User: The target is a DUF2507 domain-containing protein from Ammoniphilus: MRQSFAVSSLFKERILLPPESVSNSSLGYLFFREKLLELVLGDSETHILYWVGKELGNSLDILVTEEIEDIFLQLDLGQVHITQQTANLVKYRISHHRFNLLPPSRLEKTCYLEAGFIAGAFEKVTSYYCAAHVTLQENKDQVDVLIEVAIDRAKNLAT

The starting antibody Fv, numbered sequentially along each chain, is: VH: EVQLLESGGGLVQPGGSLRLSCAASGFTFSNYRMGWVRQAPGKGLEWVSSISRTGYTTYYADSVKGRFTISRDNSKNTLYLQMNSLRAEDTAVYYCAKFSYDGIISWIDYWGQGTLVTVSS VL: DIQMTQSPSSLSASVGDRVTITCRASQYIDINVNWYQQKPGKAPKLLIYSVDNLESGVPSRFSGSGSGTDFTLTISSLQPEDFATYYCQQNISYPLTFGQGTKVEIK

Backbone model:
Amino acid sequence: MRQSFAVSSLFKERILLPPESVSNSSLGYLFFREKLLELVLGDSETHILYWVGKELGNSLDILVTEEIEDIFLQLDLGQVHITQQTANLVKYRISHHRFNLLPPSRLEKTCYLEAGFIAGAFEKVTSYYCAAHVTLQENKDQVDVLIEVAIDRAKNLAT
Amino acid sequence: EVQLLESGGGLVQPGGSLRLSCAASGFTFSNYRMGWVRQAPGKGLEWVSSISRTGYTTYYADSVKGRFTISRDNSKNTLYLQMNSLRAEDTAVYYCAKFSYDGIISWIDYWGQGTLVTVSS
Amino acid sequence: DIQMTQSPSSLSASVGDRVTITCRASQYIDINVNWYQQKPGKAPKLLIYSVDNLESGVPSRFSGSGSGTDFTLTISSLQPEDFATYYCQQNISYPLTFGQGTKVEIK
Repeated sequence: MRQSFAVSSLFKERILLPPESVSNSSLGYLFFREKLLELVLGDSETHILYWVGKELGNSLDILVTEEIEDIFLQLDLGQVHITQQTANLVKYRISHHRFNLLPPSRLEKTCYLEAGFIAGAFEKVTSYYCAAHVTLQENKDQVDVLIEVAIDRAKNLAT
Repeated sequence: EVQLLESGGGLVQPGGSLRLSCAASGFTFSNYRMGWVRQAPGKGLEWVSSISRTGYTTYYADSVKGRFTISRDNSKNTLYLQMNSLRAEDTAVYYCAKFSYDGIISWIDYWGQGTLVTVSS
Repeated sequence: DIQMTQSPSSLSASVGDRVTITCRASQYIDINVNWYQQKPGKAPKLLIYSVDNLESGVPSRFSGSGSGTDFTLTISSLQPEDFATYYCQQNISYPLTFGQGTKVEIK
């Protein structure tokens, strides 16, 4: 049974949180993504998250983009499937049981952190400017996050 | 030098099960995506399954989805293919495949010798 | 799913001949084509990756070209050890798919 306090309703009370069957680690993720980030970042949320993600991705010690799946596994950000890969465009499908627990608009907006992170990792690996875009694939039983990464080989960052 | 050695092939009746193994050496196994490609007698090559370097992400051909399970044990440098509900059309030589990559693109660079699976009544 | 169609299905040639094998993708695959050689009773062996990159240890008489949907493997002067079946393969998307193969036989 959970206590009902004003402060604890932000962390332990389930007024803004999903059903009690959700793990504590999932509750923290949902609290940040559903409420906290919007309150702190306001109307610039998506741009700020994307830029922060990109700085983080560029800071990685990464040699091949295959390592992105390892990082997502370690950080519990989701299972990463490659659906298409070319020299100029890579498409990912990311799945996680928590995605069904967020409003779709909040999931899409806050996953620009992951999109920025992947784009930054790609810039680190390729030395070219990279950009990423988020869409959702919704069906009756689950929501997947689709991230497309474009590599602009006309914009070499290393020179 | 890279070596991939498949085992576990044999004769099995339709509906039966078989587990293939691939012992890997000559490279850091846990750094590379792995897969299975099969070749029916007298036929071409058909990709069957791939698995990420951690084993967490898997891919399957539609013809085997739900019946075959790819897995790996990075502590033993071994790739597996669990084949259930086998059908006559699964009869093939099964090759273990190692992927390589250059930044963002991957391709199969080494193949094992293959192990024959025969599904027949 | 992307189909890869090779032409011809087989050919006969003599040592020293120039051999050309073509591969057509059912949709645009950029440069995502690999070529494999398979001798009878043996596993496939990588020759060329990403259209035109020769794998280490592959003789320079092998070359690849093309882009988009039409790709070519060329053997400039056929040698006795080149009699084999050749496969193209796309790696742009899953499922990965191979051409049906081209058997090169001694005339």

Advisor: All structures and binding effects here are predictions, not measurements, and may be mistaken.

User: What do heavy-chain Arg33Gly and Gly103Lys do?

Advisor: Heavy-chain Arg33 forms a salt bridge with target Glu66, and the glycine's backbone hydrogen-bonds to target Thr65. The calculation strongly disfavors this mutant and finds no reliable pose. Losing the charge pair is a plausible cause, though neither replacement is isolated.

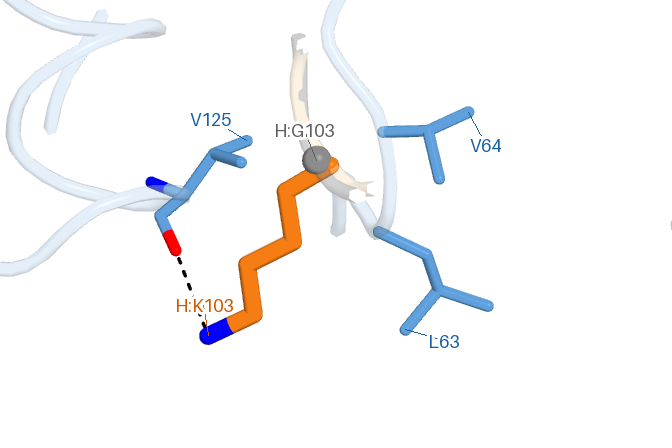
Heavy-chain Gly103Lys, old residue gray and new orange, with target Leu63, Val64 and Val125 in blue. Each close-up shows one of several predicted models, with close polar atoms joined by dashes; the description keeps to bonds found in a majority of the models.

User: What about heavy-chain Tyr56Phe and Ile104Asn?

Advisor: The tyrosine rests against target Leu73 and Gln79, the isoleucine against target Phe122, Thr126 and Ile151. The modelled interface deteriorates sharply, leaving the pose uncertain. Polar asparagine probably suits that largely hydrophobic patch poorly.

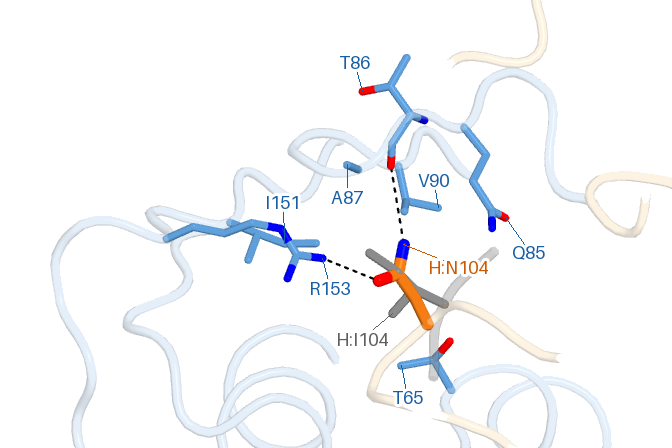
Heavy-chain Ile104Asn near target Thr65, Gln85 and Ile151.

User: And heavy-chain Gly103Lys with light-chain Asp30Ile and Asn91Asp?

Advisor: The glycine bonds to target Thr65, the aspartate grazes the target's Thr86 loop, and the asparagine's backbone bonds to target Gln85. This mutant is heavily disfavored. Without a dependable pose, contacts cannot explain why.

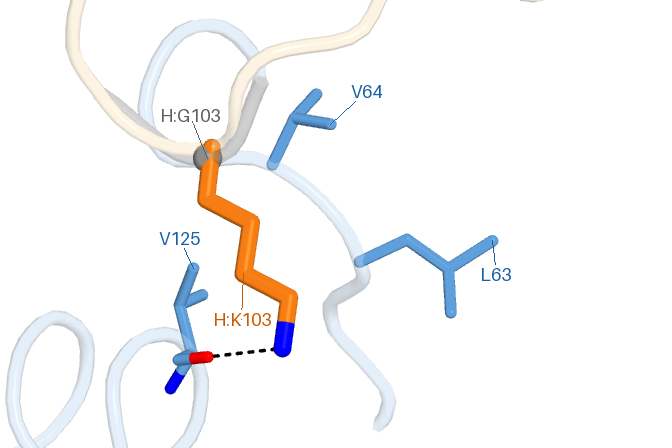
Heavy-chain Gly103Lys beside target Leu63, Val64 and Val125.

User: How do heavy-chain Tyr56Phe and Tyr59Gln fare?

Advisor: In CDR-H2, the first tyrosine contacts target Leu73 and Gln79; the second lies against target His81 and bonds to Ile82's backbone. The modelled interface deteriorates greatly. Phenylalanine moves to target Asp70 and Gln74, while glutamine only brushes Glu69. Losing hold of the target strand is the likely cost.

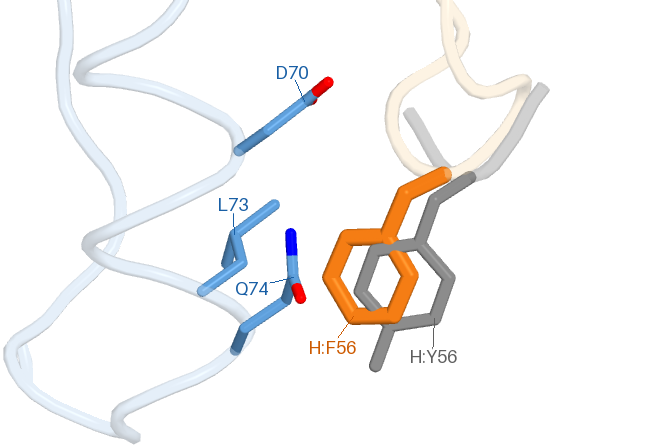
Heavy-chain Tyr56Phe with target Asp70, Leu73 and Gln74, the parent overlaid on the new pose.

User: What about heavy-chain Thr58Glu, Tyr59Ser and Gly103Lys?

Advisor: The threonine skims target His81, the tyrosine holds His81 and Ile82, and the glycine bonds to Thr65. The calculation is essentially indifferent, so the parent stays. The pose shifts, and glutamate and serine make no lasting contact. Lysine keeps a backbone bond to target Thr65 and reaches Val125, perhaps offsetting the lost tyrosine.

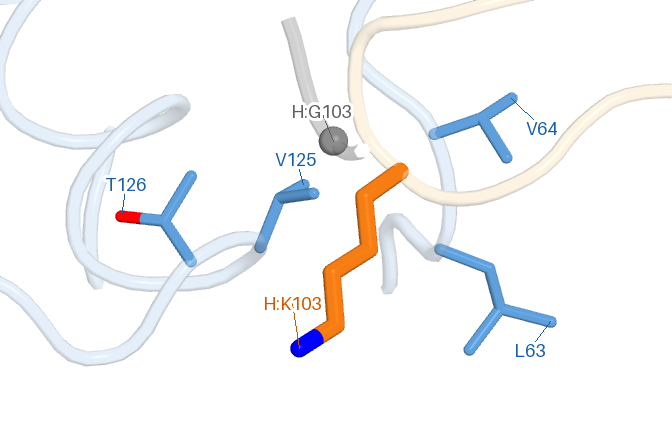
Heavy-chain Gly103Lys with target Leu63, Val64, Val125 and Thr126.

User: And heavy-chain Tyr56Thr and Tyr101Phe with light-chain Asn91Gln?

Advisor: The first tyrosine touches target Leu73 and Gln79, the second Val64 and Glu66, and the asparagine's backbone bonds to Gln85. The calculation strongly disfavors the combination. No trustworthy pose emerges, so the cause remains open.

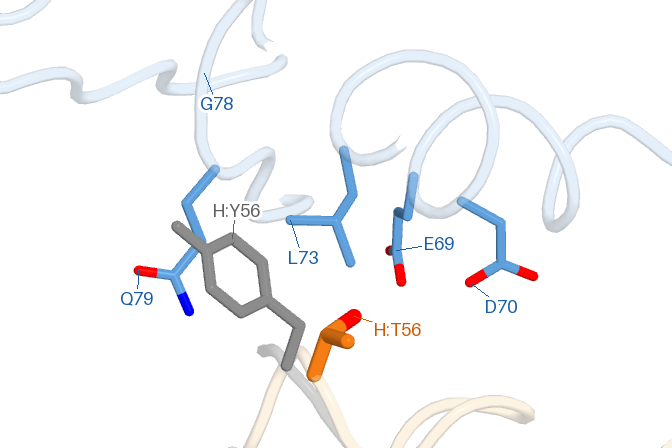
Heavy-chain Tyr56Thr near target Glu69, Leu73 and Gln79.

User: What happens with heavy-chain Ile104Asp and light-chain Tyr94Ser?

Advisor: The isoleucine sits against target Phe122, Thr126 and Ile151, while the tyrosine lightly touches Ile82 and Thr83. The modelled interface deteriorates severely, with no settled pose. Burying a charge in a hydrophobic patch is costly, which may explain it, though the serine could contribute.

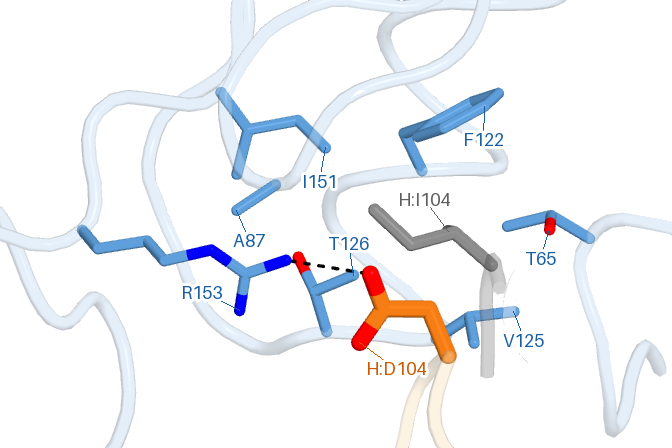
Heavy-chain Ile104Asp with target Phe122, Thr126 and Ile151.

User: How about heavy-chain Gly103Lys and Ile104Val?

Advisor: These CDR-H3 neighbors contact target Thr65 and the Phe122 patch, respectively. The mutant is favored by the calculation and becomes the parent. Lysine retains the backbone bonds and leans on target Val125, probably through its long hydrocarbon stem. Valine keeps target Phe122 and Ile151 and adds a backbone bond to Gln85. Unlike asparagine or aspartate, it preserves hydrophobic character, although the credit cannot be divided.

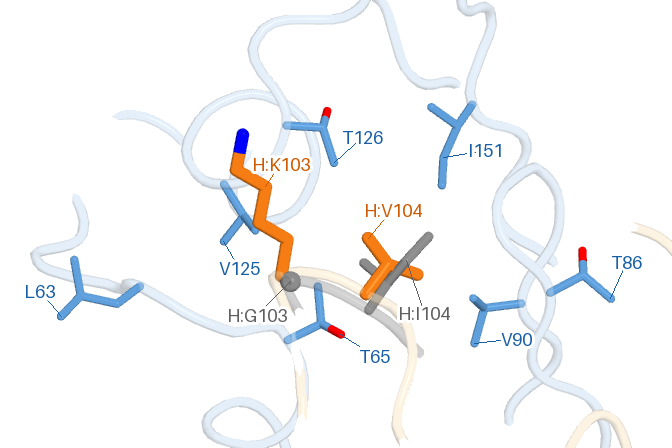
Heavy-chain Ile104Val and Gly103Lys with target Thr65, Val125 and Ile151.

User: From this parent, what do heavy-chain Lys103His and Ser106Gln do?

Advisor: The lysine contacts target Thr65 and Val125; the serine now only grazes Glu66 and Gln85. The modelled interface deteriorates sharply. Histidine still meets target Val125 but loses a bond to Thr65. Glutamine bonds to target Glu66, which loses its packing against heavy-chain Tyr101. The new side chains may disturb the loop's fit, but these modest changes hardly explain so large a drop.

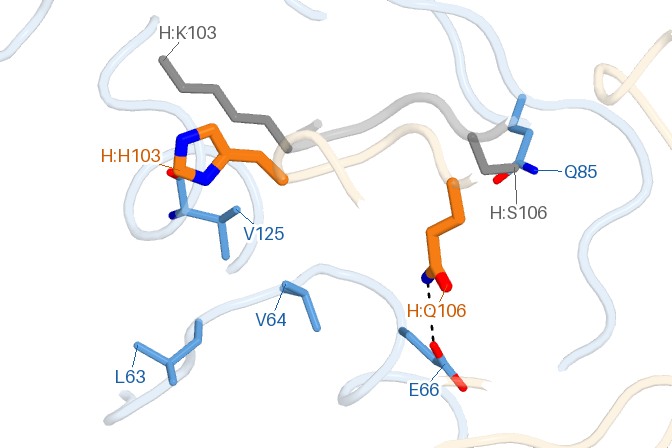
Heavy-chain Lys103His and Ser106Gln with target Glu66, Gln85 and Val125.

User: And heavy-chain Ser52Ala and Thr54Leu with light-chain Ile92Phe?

Advisor: The serine brushes target Glu69, and the threonine bonds to it and touches Leu73. The isoleucine lies against target Gln84 and Thr86, pairing backbones with Gln85. The modelled interface improves, and all three replacements pass into the parent. Alanine remains peripheral, leucine meets target Gln3 and Asp70, and phenylalanine keeps the isoleucine's contacts. Target Glu69 now pairs with heavy-chain Arg33 and Tyr59. That exchange of partners may help, as may the ring's broader surface.

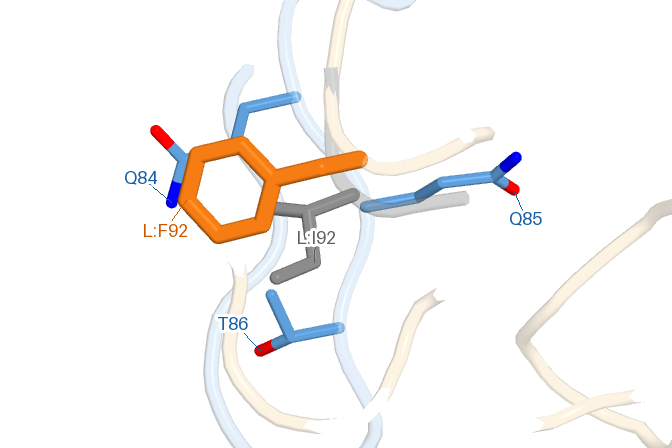
Light-chain Ile92Phe beside target Gln84, Gln85 and Thr86.

User: What about heavy-chain Ser30Met and Leu54Ile with light-chain Phe92Trp?

Advisor: The serine skims target Met1 and Gln3, the leucine meets Gln3 and Asp70, and the phenylalanine covers Gln84 through Thr86. The calculation disfavors this mutant. Methionine finds no stable partner, and isoleucine trades target Gln3 for Leu73. Tryptophan adds a bond to target Gln84, but heavy-chain Ser106 and light-chain Asn91 lose backbone bonds to target Gln85, possibly because of the bulkier ring.

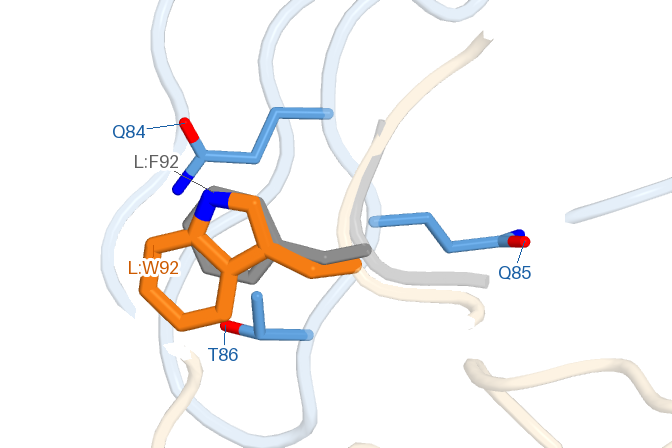
Light-chain Phe92Trp beside target Gln84, Gln85 and Thr86.

User: How do heavy-chain Arg33Asn, Leu54Met and Tyr59Asn fare?

Advisor: The arginine bridges target Glu66 and Glu69, the leucine touches Gln3 and Asp70, and the tyrosine engages Glu69, His81 and Ile82. The mutant is strongly disfavored and cannot be placed reliably. Short, neutral asparagines probably cannot replace the arginine's charge or the tyrosine's reach.

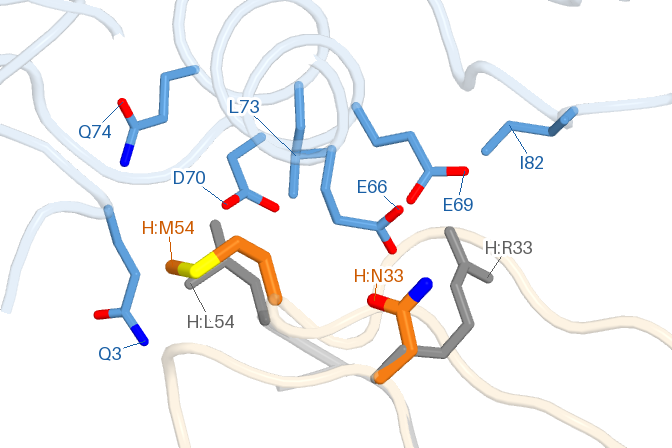
Heavy-chain Arg33Asn and Leu54Met, overlaid on the parent's pose, with target Gln3, Glu66, Glu69 and Asp70.

User: And heavy-chain Ser30Ala, Arg53Leu and Tyr56Asp?

Advisor: The serine grazes target Met1 and Gln3, the arginine touches Glu66 and salt-bridges Asp70, and the tyrosine contacts Leu73 and Gln79. The modelled interface deteriorates. Alanine and leucine make little contact, while aspartate preserves the tyrosine's partners. Removing a positive charge and adding a negative one beside an acidic helix probably hurts.

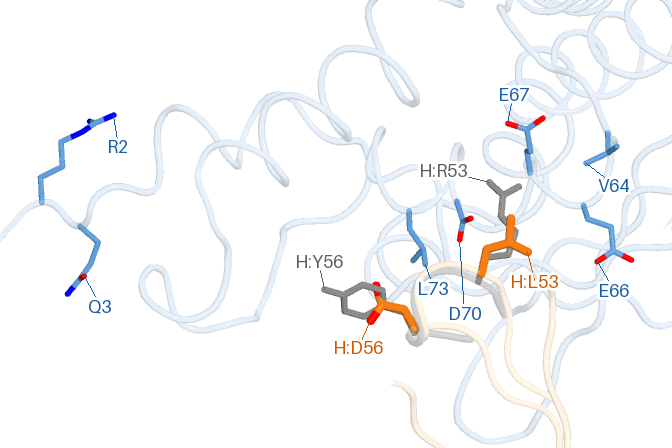
Heavy-chain Arg53Leu and Tyr56Asp with target Glu66, Asp70 and Leu73.

User: What do heavy-chain Asn31Arg, Arg33Leu and Leu54Ile do?

Advisor: The asparagine brushes target Met1 and Arg2, the arginine pairs with Glu66 and Glu69, and the leucine meets Gln3 and Asp70. The calculation heavily disfavors this mutant. Isoleucine rests on target Asp70 and Leu73, but neither new CDR-H1 residue holds a contact. The lost salt bridges likely dominate, and an arginine nearby does not restore them.

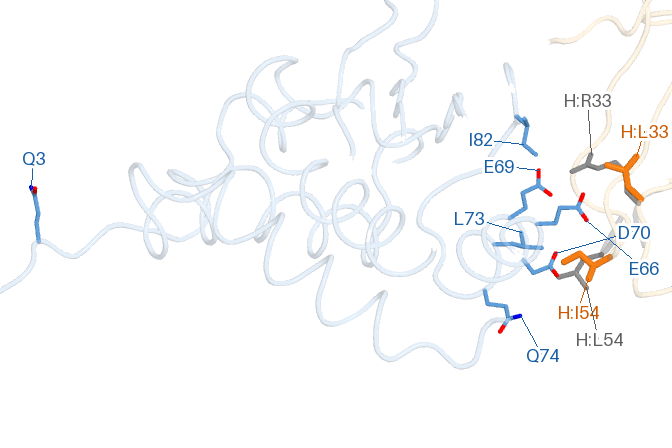
Heavy-chain Leu54Ile and Arg33Leu with target Glu66, Glu69, Asp70 and Leu73.

User: What about heavy-chain Tyr56Leu and light-chain Asn32Thr?

Advisor: The tyrosine contacts target Leu73 and Gln79; the asparagine bonds to target Gln85's backbone and touches Thr86. The modelled interface deteriorates. Leucine keeps the tyrosine's partners, whereas threonine retains only target Thr86. The missing hydrogen bond may be responsible, though losing the aromatic ring could also matter.

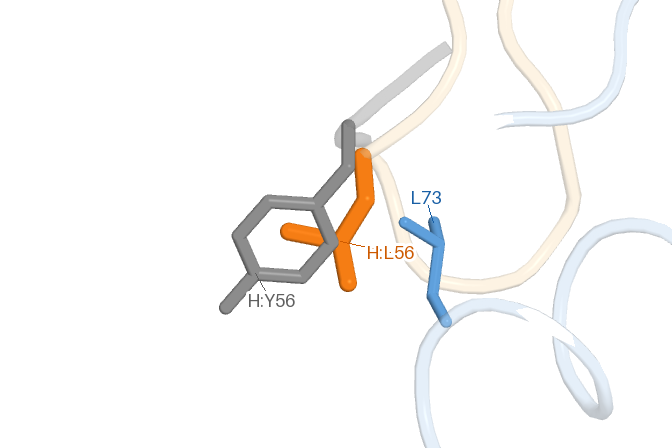
Heavy-chain Tyr56Leu beside target Leu73.

User: Which design comes out best, and what does this target want?

Advisor: The best carries heavy-chain Ser52Ala, Thr54Leu, Gly103Lys and Ile104Val with light-chain Ile92Phe. It is strongly favored over the start, with a confidently modelled interface: VH: EVQLLESGGGLVQPGGSLRLSCAASGFTFSNYRMGWVRQAPGKGLEWVSSIARLGYTTYYADSVKGRFTISRDNSKNTLYLQMNSLRAEDTAVYYCAKFSYDKVISWIDYWGQGTLVTVSS VL: DIQMTQSPSSLSASVGDRVTITCRASQYIDINVNWYQQKPGKAPKLLIYSVDNLESGVPSRFSGSGSGTDFTLTISSLQPEDFATYYCQQNFSYPLTFGQGTKVEIK

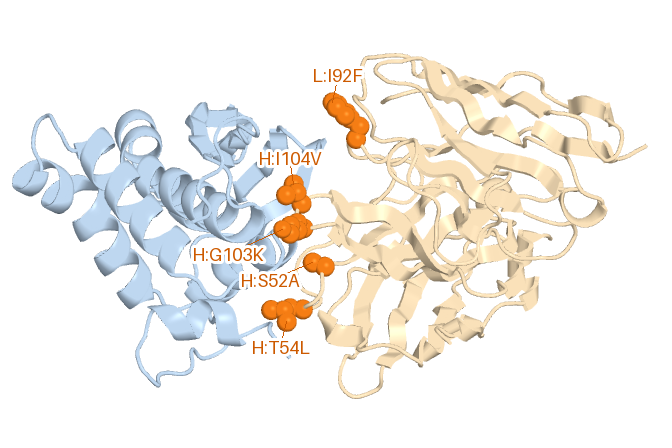
The final complex, target pale blue and antibody pale orange, with side chains that differ from the start as orange spheres.

The predictions favor arginines at heavy-chain 33 and 53, facing the target's acidic Glu66, Glu69 and Asp70, with leucine alongside at heavy-chain 54. Tyrosines at heavy-chain 56 and 59 hold the target strand from Gln79 to Ile82. They also favor lysine at heavy-chain 103 against target Val125, together with a compact hydrophobic residue at heavy-chain 104 against target Ile151. Light-chain Asn32, Asn91 and Phe92 supply hydrogen bonds and packing around target Gln85.

Since every mutant combines replacements, single-position preferences are inferences. The calculations argue against polar or charged residues at heavy-chain 104, removing positive charge beside the acidic helix, and sacrificing hydrogen bonds to target Gln85.